Design review of a minibinder against a CASTOR ACT domain-containing protein

The target is a CASTOR ACT domain-containing protein from unclassified Candidatus Bathyarchaeota.

Target sequence: MVEASLSKTVQFLIEHEPSIQDALERGYANYSAVARLLKPKEPKVEKILGKKVTIEGMITAVKRAKIVYAQRKEYQKIIVAKISLEKNRKILEKARLASADFPEAFFQVLEGATVLTLITDQSIFDEVRSVFKKDEILEEKRDLAAIIVQSPRGIVDTPGCIASFYNPLSRGQINIEETISCFTETVIVVKMEDAARAFSLLTDLISNVRKILASS

Starting binder: MTPKQIKQHRFALSMGLKVAEILIEDNPDLSDEQKKQLYAFGRELAEDMIEDMKNGVSYDFLEQ

The two are predicted to dock like this:
């Protein structure tokens, strides 16, 4: 039943989404490596879902993921990790040096009054963490998602623009792990399992704000 | 790590997350535990894709 249900959902999308059909045709020859990657994982997915799945259904999920990834360049999701540290001169210097070692990675140093928080691309987290002693680390979390939103310029001049991002997420019962605001760029960090809901709420918010600004 | 490796890792992690989200969307009656397990699967998929890329397998066509 899961196999049929997944197949029905995918087939419906293929039949009603010309862009998916085009992507499948162009990419079919290249999916041999994806099939080899996914085939040994079929039993695990079946166990999780309690239902049969096919390799074809799993490959189609990857094809859908590719299409969504290519289409959403204005809004980005990045898998990040968070580490909070004691704030002192030595620890701050170590954090700044670590940031310089990864100029192409997402790496944010949030400097509080008594605490430093680093939010980094999860791919470099083990290297970044190794810079600090265990007793310097107050907290660390993995498997977070950073949602990066580019806002219309008019939002910068609007009082309460940060609250505009908080309120929909709070009403959706999504815990915000961190936020960063820099001009028109807002980064909201949530747990990875909340990322899809958070993303939908934030994109709806920005769409509504753009309507309001256009009618002003 | 090189800038290319960072981009490849970021891509793999993003793909694993999206695959998990699609599987959750396609199966709306899943328990919270099943959803957590699908996210763990997505992380595993990403890690294996990264390992494949270290061993010379190309996933560049997925980044297009």
């Amino acid at each position: 039943m899961v196999e049929a249900s997944l197949s029905k959902t995918v087939q419906f999308l293929i039949e009603h989404e010309p862009s998916i059909q085009d992507a499948l045709e162009r990419g079919y020859a290249n999916y041999s490596a994806v099939a080899r990657l996914l085939k040994p994982k079929e039993p695990k997915v079946e166990k999780i879902l309690g239902k049969k799945v096919t390799i074809e259904g799993m490959i189609t999920a990857v094809k859908r993921a590719k299409i969504v990834y290519a289409q959403r360049k204005e809004y980005q999701k990045i898998i990040v990790a968070k580490i909070s540290l004691e704030k002192n001169r030595k620890i701050l210097e170590k954090a700044r040096l670590a940031s310089a070692d990864f100029p192409e990675a997402f790496f944010q140093v949030l400097e509080g009054a008594t605490v430093l928080t680093l939010i980094t691309d999860q791919s470099i987290f083990d290297e970044v963490r190794s810079v600090f002693k265990k007793d310097e680390i107050l907290e660390e979390k993995r498997d977070l998602a950073a949602i990066i939103v580019q806002s219309p310029r008019g939002i910068v001049d609007t009082p309460g623009c940060i609250a505009s991002f908080y309120n929909p997420l709070s009403r959706g019962q999504i815990n915000i792990e961190e936020t960063i605001s820099c001009f028109t760029e807002t980064v909201i960090v949530v747990k990875m399992e909340d990322a899809a809901r958070a993303f939908s709420l934030l994109t709806d918010l920005i769409s509504n704000v753009r309507k309001i600004l256009a009618s002003s | 790590m090189t800038p290319k490796q960072i981009k490849q890792h970021r891509f793999a992690l993003s793909m694993g997350l999206k695959v998990a989200e699609i599987l959750i969307e396609d199966n709306p009656d899943l328990s919270d535990e099943q959803k957590k397990q699908l996210y763990a699967f997505g992380r595993e998929l990403a890690e294996d894709m990264i390992e494949d890329m270290k061993n010379g397998v190309s996933y560049d066509f997925l980044e297009q």

Every structure and binding effect described here is predicted by computation, not measured.

The first candidate, with leucine in place of Phe11, leucine in place of Val57 and aspartate in place of Glu63, scores below the starting binder. Originally Phe11 rests against target Tyr69, while the other two only graze the target. The new complex cannot be placed reliably, so its contacts offer no explanation.

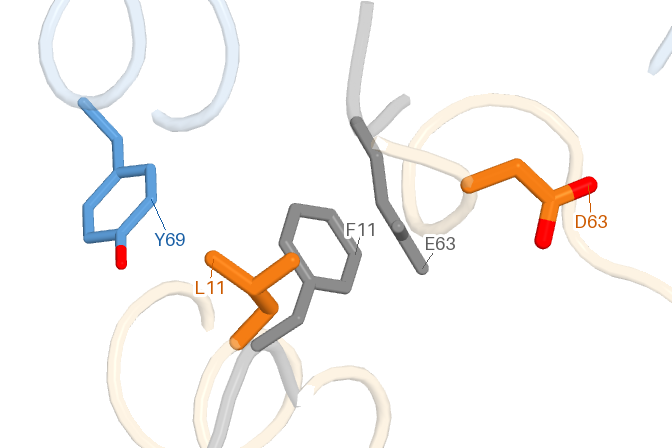
Leucine in place of Phe11 and aspartate in place of Glu63 near target Tyr69, with old side chains gray, new ones orange and target residues blue. The close-ups each come from a single predicted structure, whose polar contacts are dashed; the description keeps to bonds found in a majority of the models.

Tyrosine in place of His9 is predicted to diminish binding. The histidine, on the first helix, lies against target Ser123. A larger ring may not fit there, but the modelled pose is too uncertain to tell.

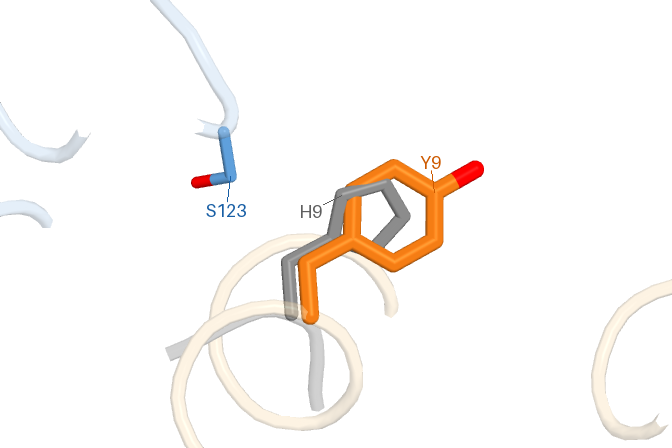
Tyrosine in place of His9, beside target Ser123.

Aspartate in place of Lys18, with alanine in place of Ile22, is predicted to boost binding greatly. Lys18 holds a positive charge close to target Arg72 and Lys77, whereas aspartate forms salt bridges with both. Ala22 stays against target Ala61 and Arg64 and adds a backbone hydrogen bond to the latter. Turning repulsion into attraction probably helps, as may a closer-sitting helix, though neither substitution is tested alone. This candidate becomes the current lead.

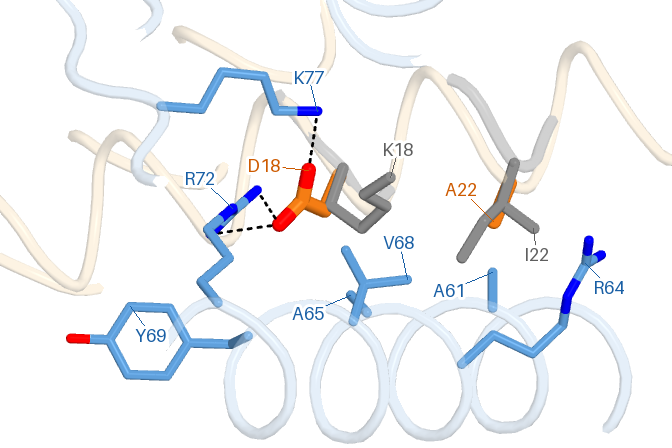
Aspartate in place of Lys18 and alanine in place of Ile22, with target Ala61, Arg64, Arg72 and Lys77.

Lysine in place of Leu13, glutamine in place of Arg43 and methionine in place of Glu63 together score above the current lead. Lys13 trades leucine's contact with target Ile79 for Ile78 and a salt bridge to Asp121. Gln43, on the second helix, gives up a salt bridge to target Asp143 but meets Ile79 and hydrogen-bonds to Asp121. Met63 makes little contact, so pairing with Asp121 is the likelier source of the gain. All three substitutions carry forward.

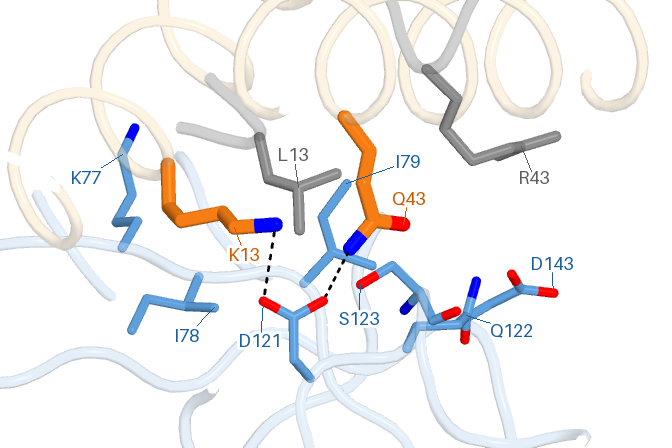
Lysine in place of Leu13 and glutamine in place of Arg43, with target Ile78, Ile79, Asp121 and Asp143.

A candidate with tryptophan in place of both Ser14 and Leu17, and tyrosine in place of Glu21, is expected to be a much weaker binder. Trp14 touches more of the target than serine does, but loses the backbone-to-backbone hydrogen bond with target Lys77. The salt bridges from Glu21 to target Lys77 and from Lys13 to target Asp121 also disappear. The bulky rings may crowd the helix against the target's strand.

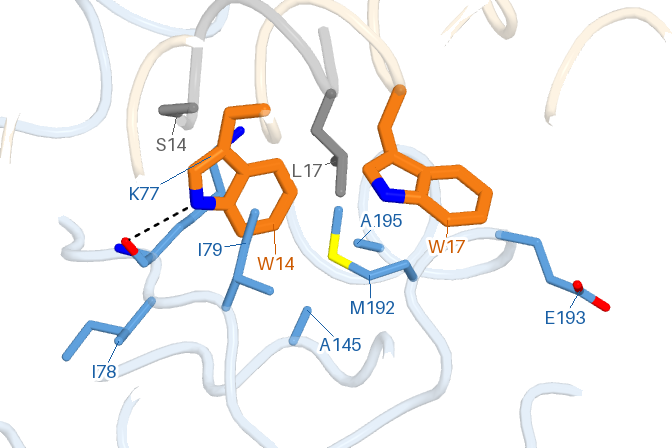
Tryptophan in place of Ser14 and Leu17, with target Lys77, Ile78, Ile79 and Met192.

Tryptophan in place of Val19 is predicted to be very harmful. Valine sits against Ala61 and Val62 on a target helix. Tryptophan also reaches target Leu38 and Met58, while binder Glu44 loses its salt bridge to target Lys41. Despite the added contacts, the space seems suited to a small side chain.

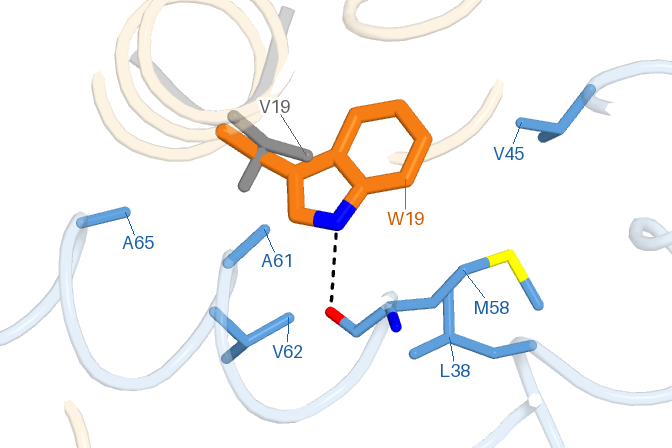
Tryptophan in place of Val19, among target Leu38, Met58, Ala61 and Val62.

Phenylalanine in place of Met15 is predicted to boost binding. Methionine meets only target Ala65, whereas the ring spreads across Val62, Ala65 and Lys66. A flat, rigid hydrophobic group probably covers this helix face more fully. The substitution joins the current lead.

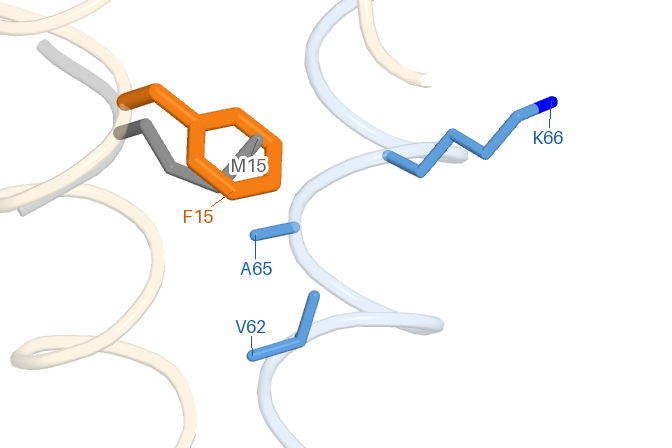
Phenylalanine in place of Met15, with target Val62, Ala65 and Lys66.

With leucine in place of Lys13 and phenylalanine in place of Leu17, the next candidate scores far below the current lead. Leu13 touches target Ile78 but cannot keep the salt bridge to Asp121. Phe17 leaves target Ile78 and extends to Ala145 and Ala195. Either the missing charge pair or the extra bulk could be responsible.

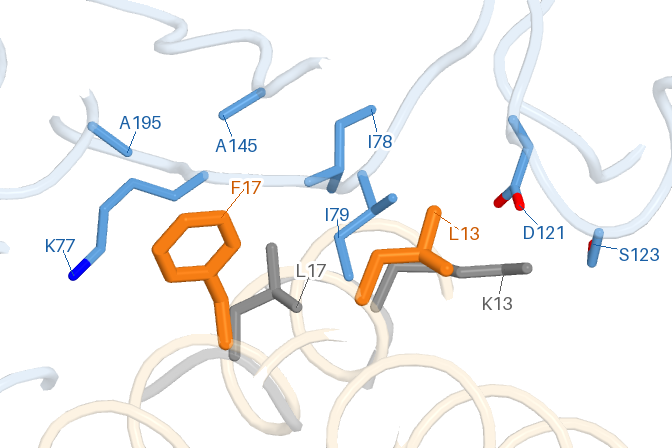
Leucine in place of Lys13 and phenylalanine in place of Leu17, with target Ile78, Asp121, Ala145 and Ala195.

Aspartate in place of Glu47, with leucine in place of Met63, is predicted to be harmful. Position 47 loses its faint contact with target Ser123, and Leu63 settles against target Tyr69. These peripheral changes explain little, although the loss of the hydrogen bond from binder Gln43 to target Asp121 may matter.

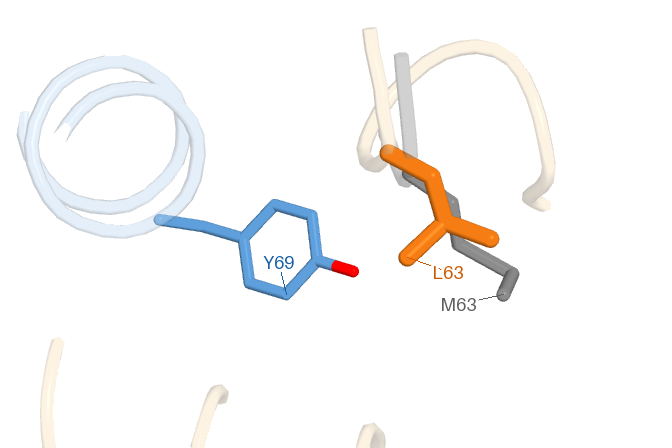
Leucine in place of Met63, beside target Tyr69.

Tryptophan in place of Glu47 scores about level with the current lead and is not kept. Where glutamate only brushes target Ser123, tryptophan hydrogen-bonds to it and lies against Glu104 and Ala105. Binder Glu44 meanwhile loses its salt bridge to target Lys41, so gains and losses may cancel.

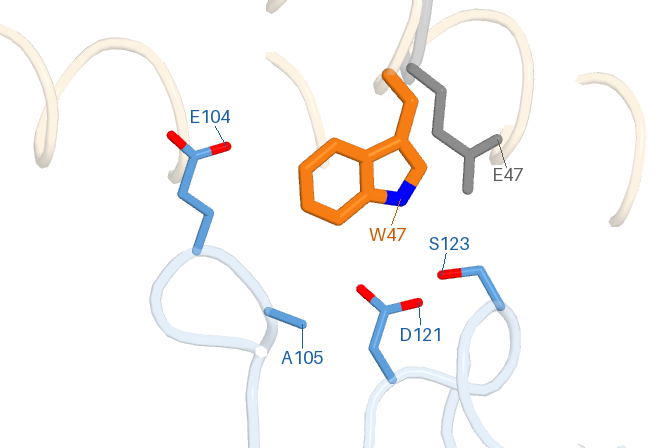
Tryptophan in place of Glu47, with target Glu104, Ala105 and Ser123.

Isoleucine in place of Lys36 is predicted to be harmless, without improving on the current lead. On the second helix, it gives up lysine's salt bridge to target Asp143, keeps contact with Met192 and reaches Glu193. That bridge appears dispensable, or nonpolar contact makes up for it. Lys36 stays.

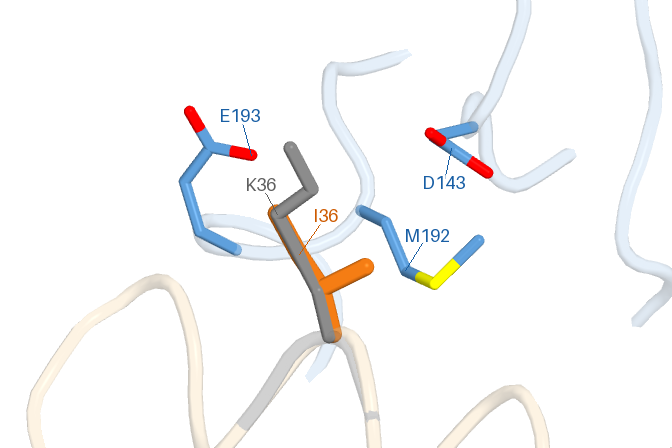
Isoleucine in place of Lys36, with target Asp143, Met192 and Glu193.

Glutamate in place of Gln37, aspartate in place of Glu47 and valine in place of Leu62 are together predicted to diminish binding sharply. Position 37 still meets target Ile48 and Asp47 has no lasting partner, while Val62 loses target Lys66 and only skims Tyr28. The whole binder shifts, taking its Phe15 off target Ala65 and Lys66 and its Val19 off target Val62. That displacement may explain the drop, but no single substitution can be blamed.

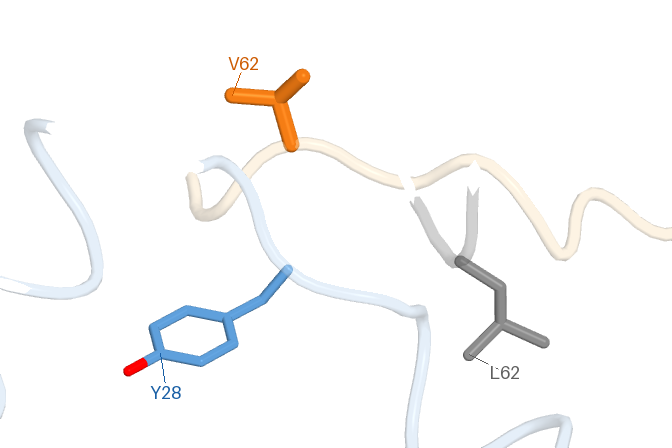
Valine in place of Leu62 near target Tyr28, with the old binder overlaid on the new pose.

Methionine in place of Phe15 and arginine in place of Gln43, both starting residues, yield what is expected to be a much weaker binder. Met15 retains only Ala65 of the ring's target contacts. Arg43 exchanges target Ile79 and Asp121 for Met192 and a salt bridge to Asp143. The earlier single substitution at position 15 suggests that losing the ring accounts for part of the decline.

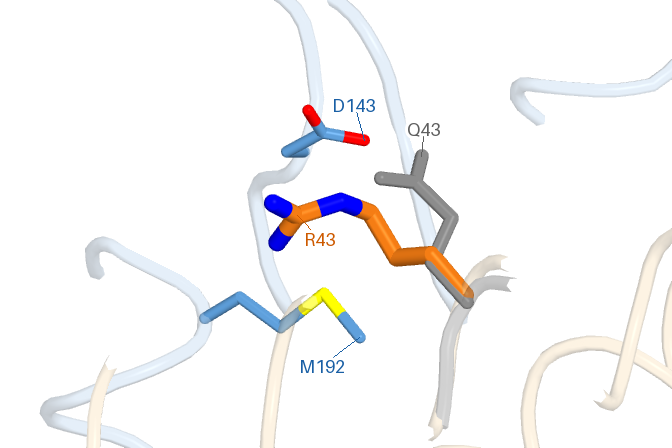
Arginine in place of Gln43 near target Asp143 and Met192, with the old binder overlaid on the new pose.

Glutamine in place of Ser14, with arginine in place of Gln43, scores far below the current lead. Gln14 still hydrogen-bonds to the backbone of target Lys77, but the direct bond between the two backbones is gone. Arg43 leaves target Ile79 and Asp121, this time for Gln122. Both longer side chains plausibly disturb a close polar fit, though their effects cannot be separated.

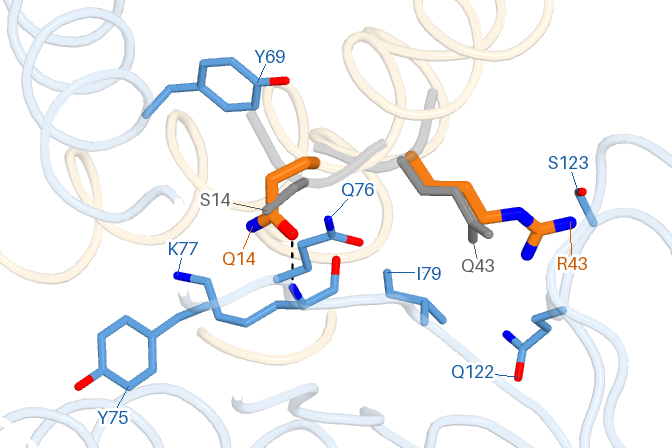
Glutamine in place of Ser14 and arginine in place of Gln43, with target Gln76, Lys77, Ile79 and Gln122.

Isoleucine in place of Phe61 is predicted to diminish binding. From the binder's C-terminal loop, the ring covers target Asn30, Tyr31 and Val34. Isoleucine keeps only Asn30 of these, and a new backbone hydrogen bond to target Lys66 apparently does not offset the lost aromatic surface.

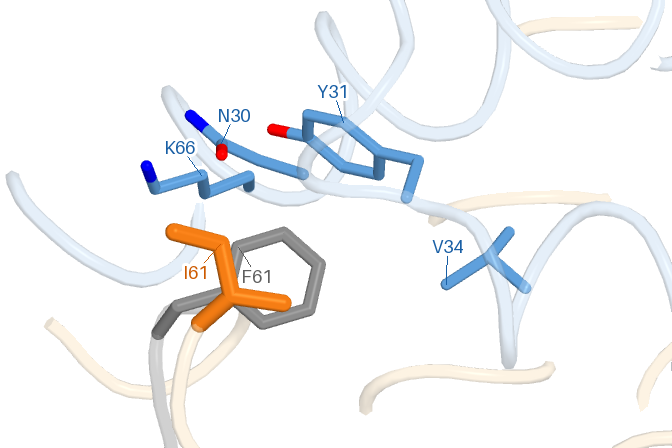
Isoleucine in place of Phe61, with target Asn30, Tyr31, Val34 and Lys66.

The best design overall carries Lys13, Phe15, Asp18, Ala22, Gln43 and Met63. It scores far above the starting binder, and its interface is predicted with confidence.

Final binder: MTPKQIKQHRFAKSFGLDVAEALIEDNPDLSDEQKKQLYAFGQELAEDMIEDMKNGVSYDFLMQ

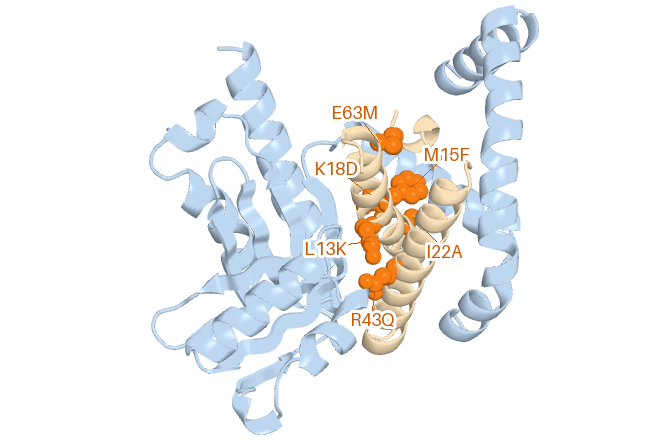
The final complex, with the target pale blue, the binder pale orange and side chains that differ from the start as orange spheres.

The predictions favor a binder that complements the target's charges: acidic residues at 18 and 21 for target Lys77, and lysine at 13 with glutamine at 43 for target Asp121. They also favor small residues at 14 and 22, where the binder's backbone hydrogen-bonds to the target, and leucine at 17. All of these preferences are inferred from combined substitutions. Single substitutions support phenylalanine at 15 and 61, a compact valine at 19 and histidine over tyrosine at 9.

The modelled interface also includes positions never varied: binder Glu25 and Asp26 pair with target Arg64, binder Glu44 and Asp48 pair with target Lys41, and binder Leu38, Phe41, Leu45 and Met49 form a hydrophobic face along the target helix spanning Leu37 to Leu49. Binder positions 36 and 47 tolerate isoleucine and tryptophan respectively, without gain. The predictions argue against positive charge at 18, bulky aromatics at 14, 17 or 19, and changes that give up target Asp121, even when they add contacts elsewhere.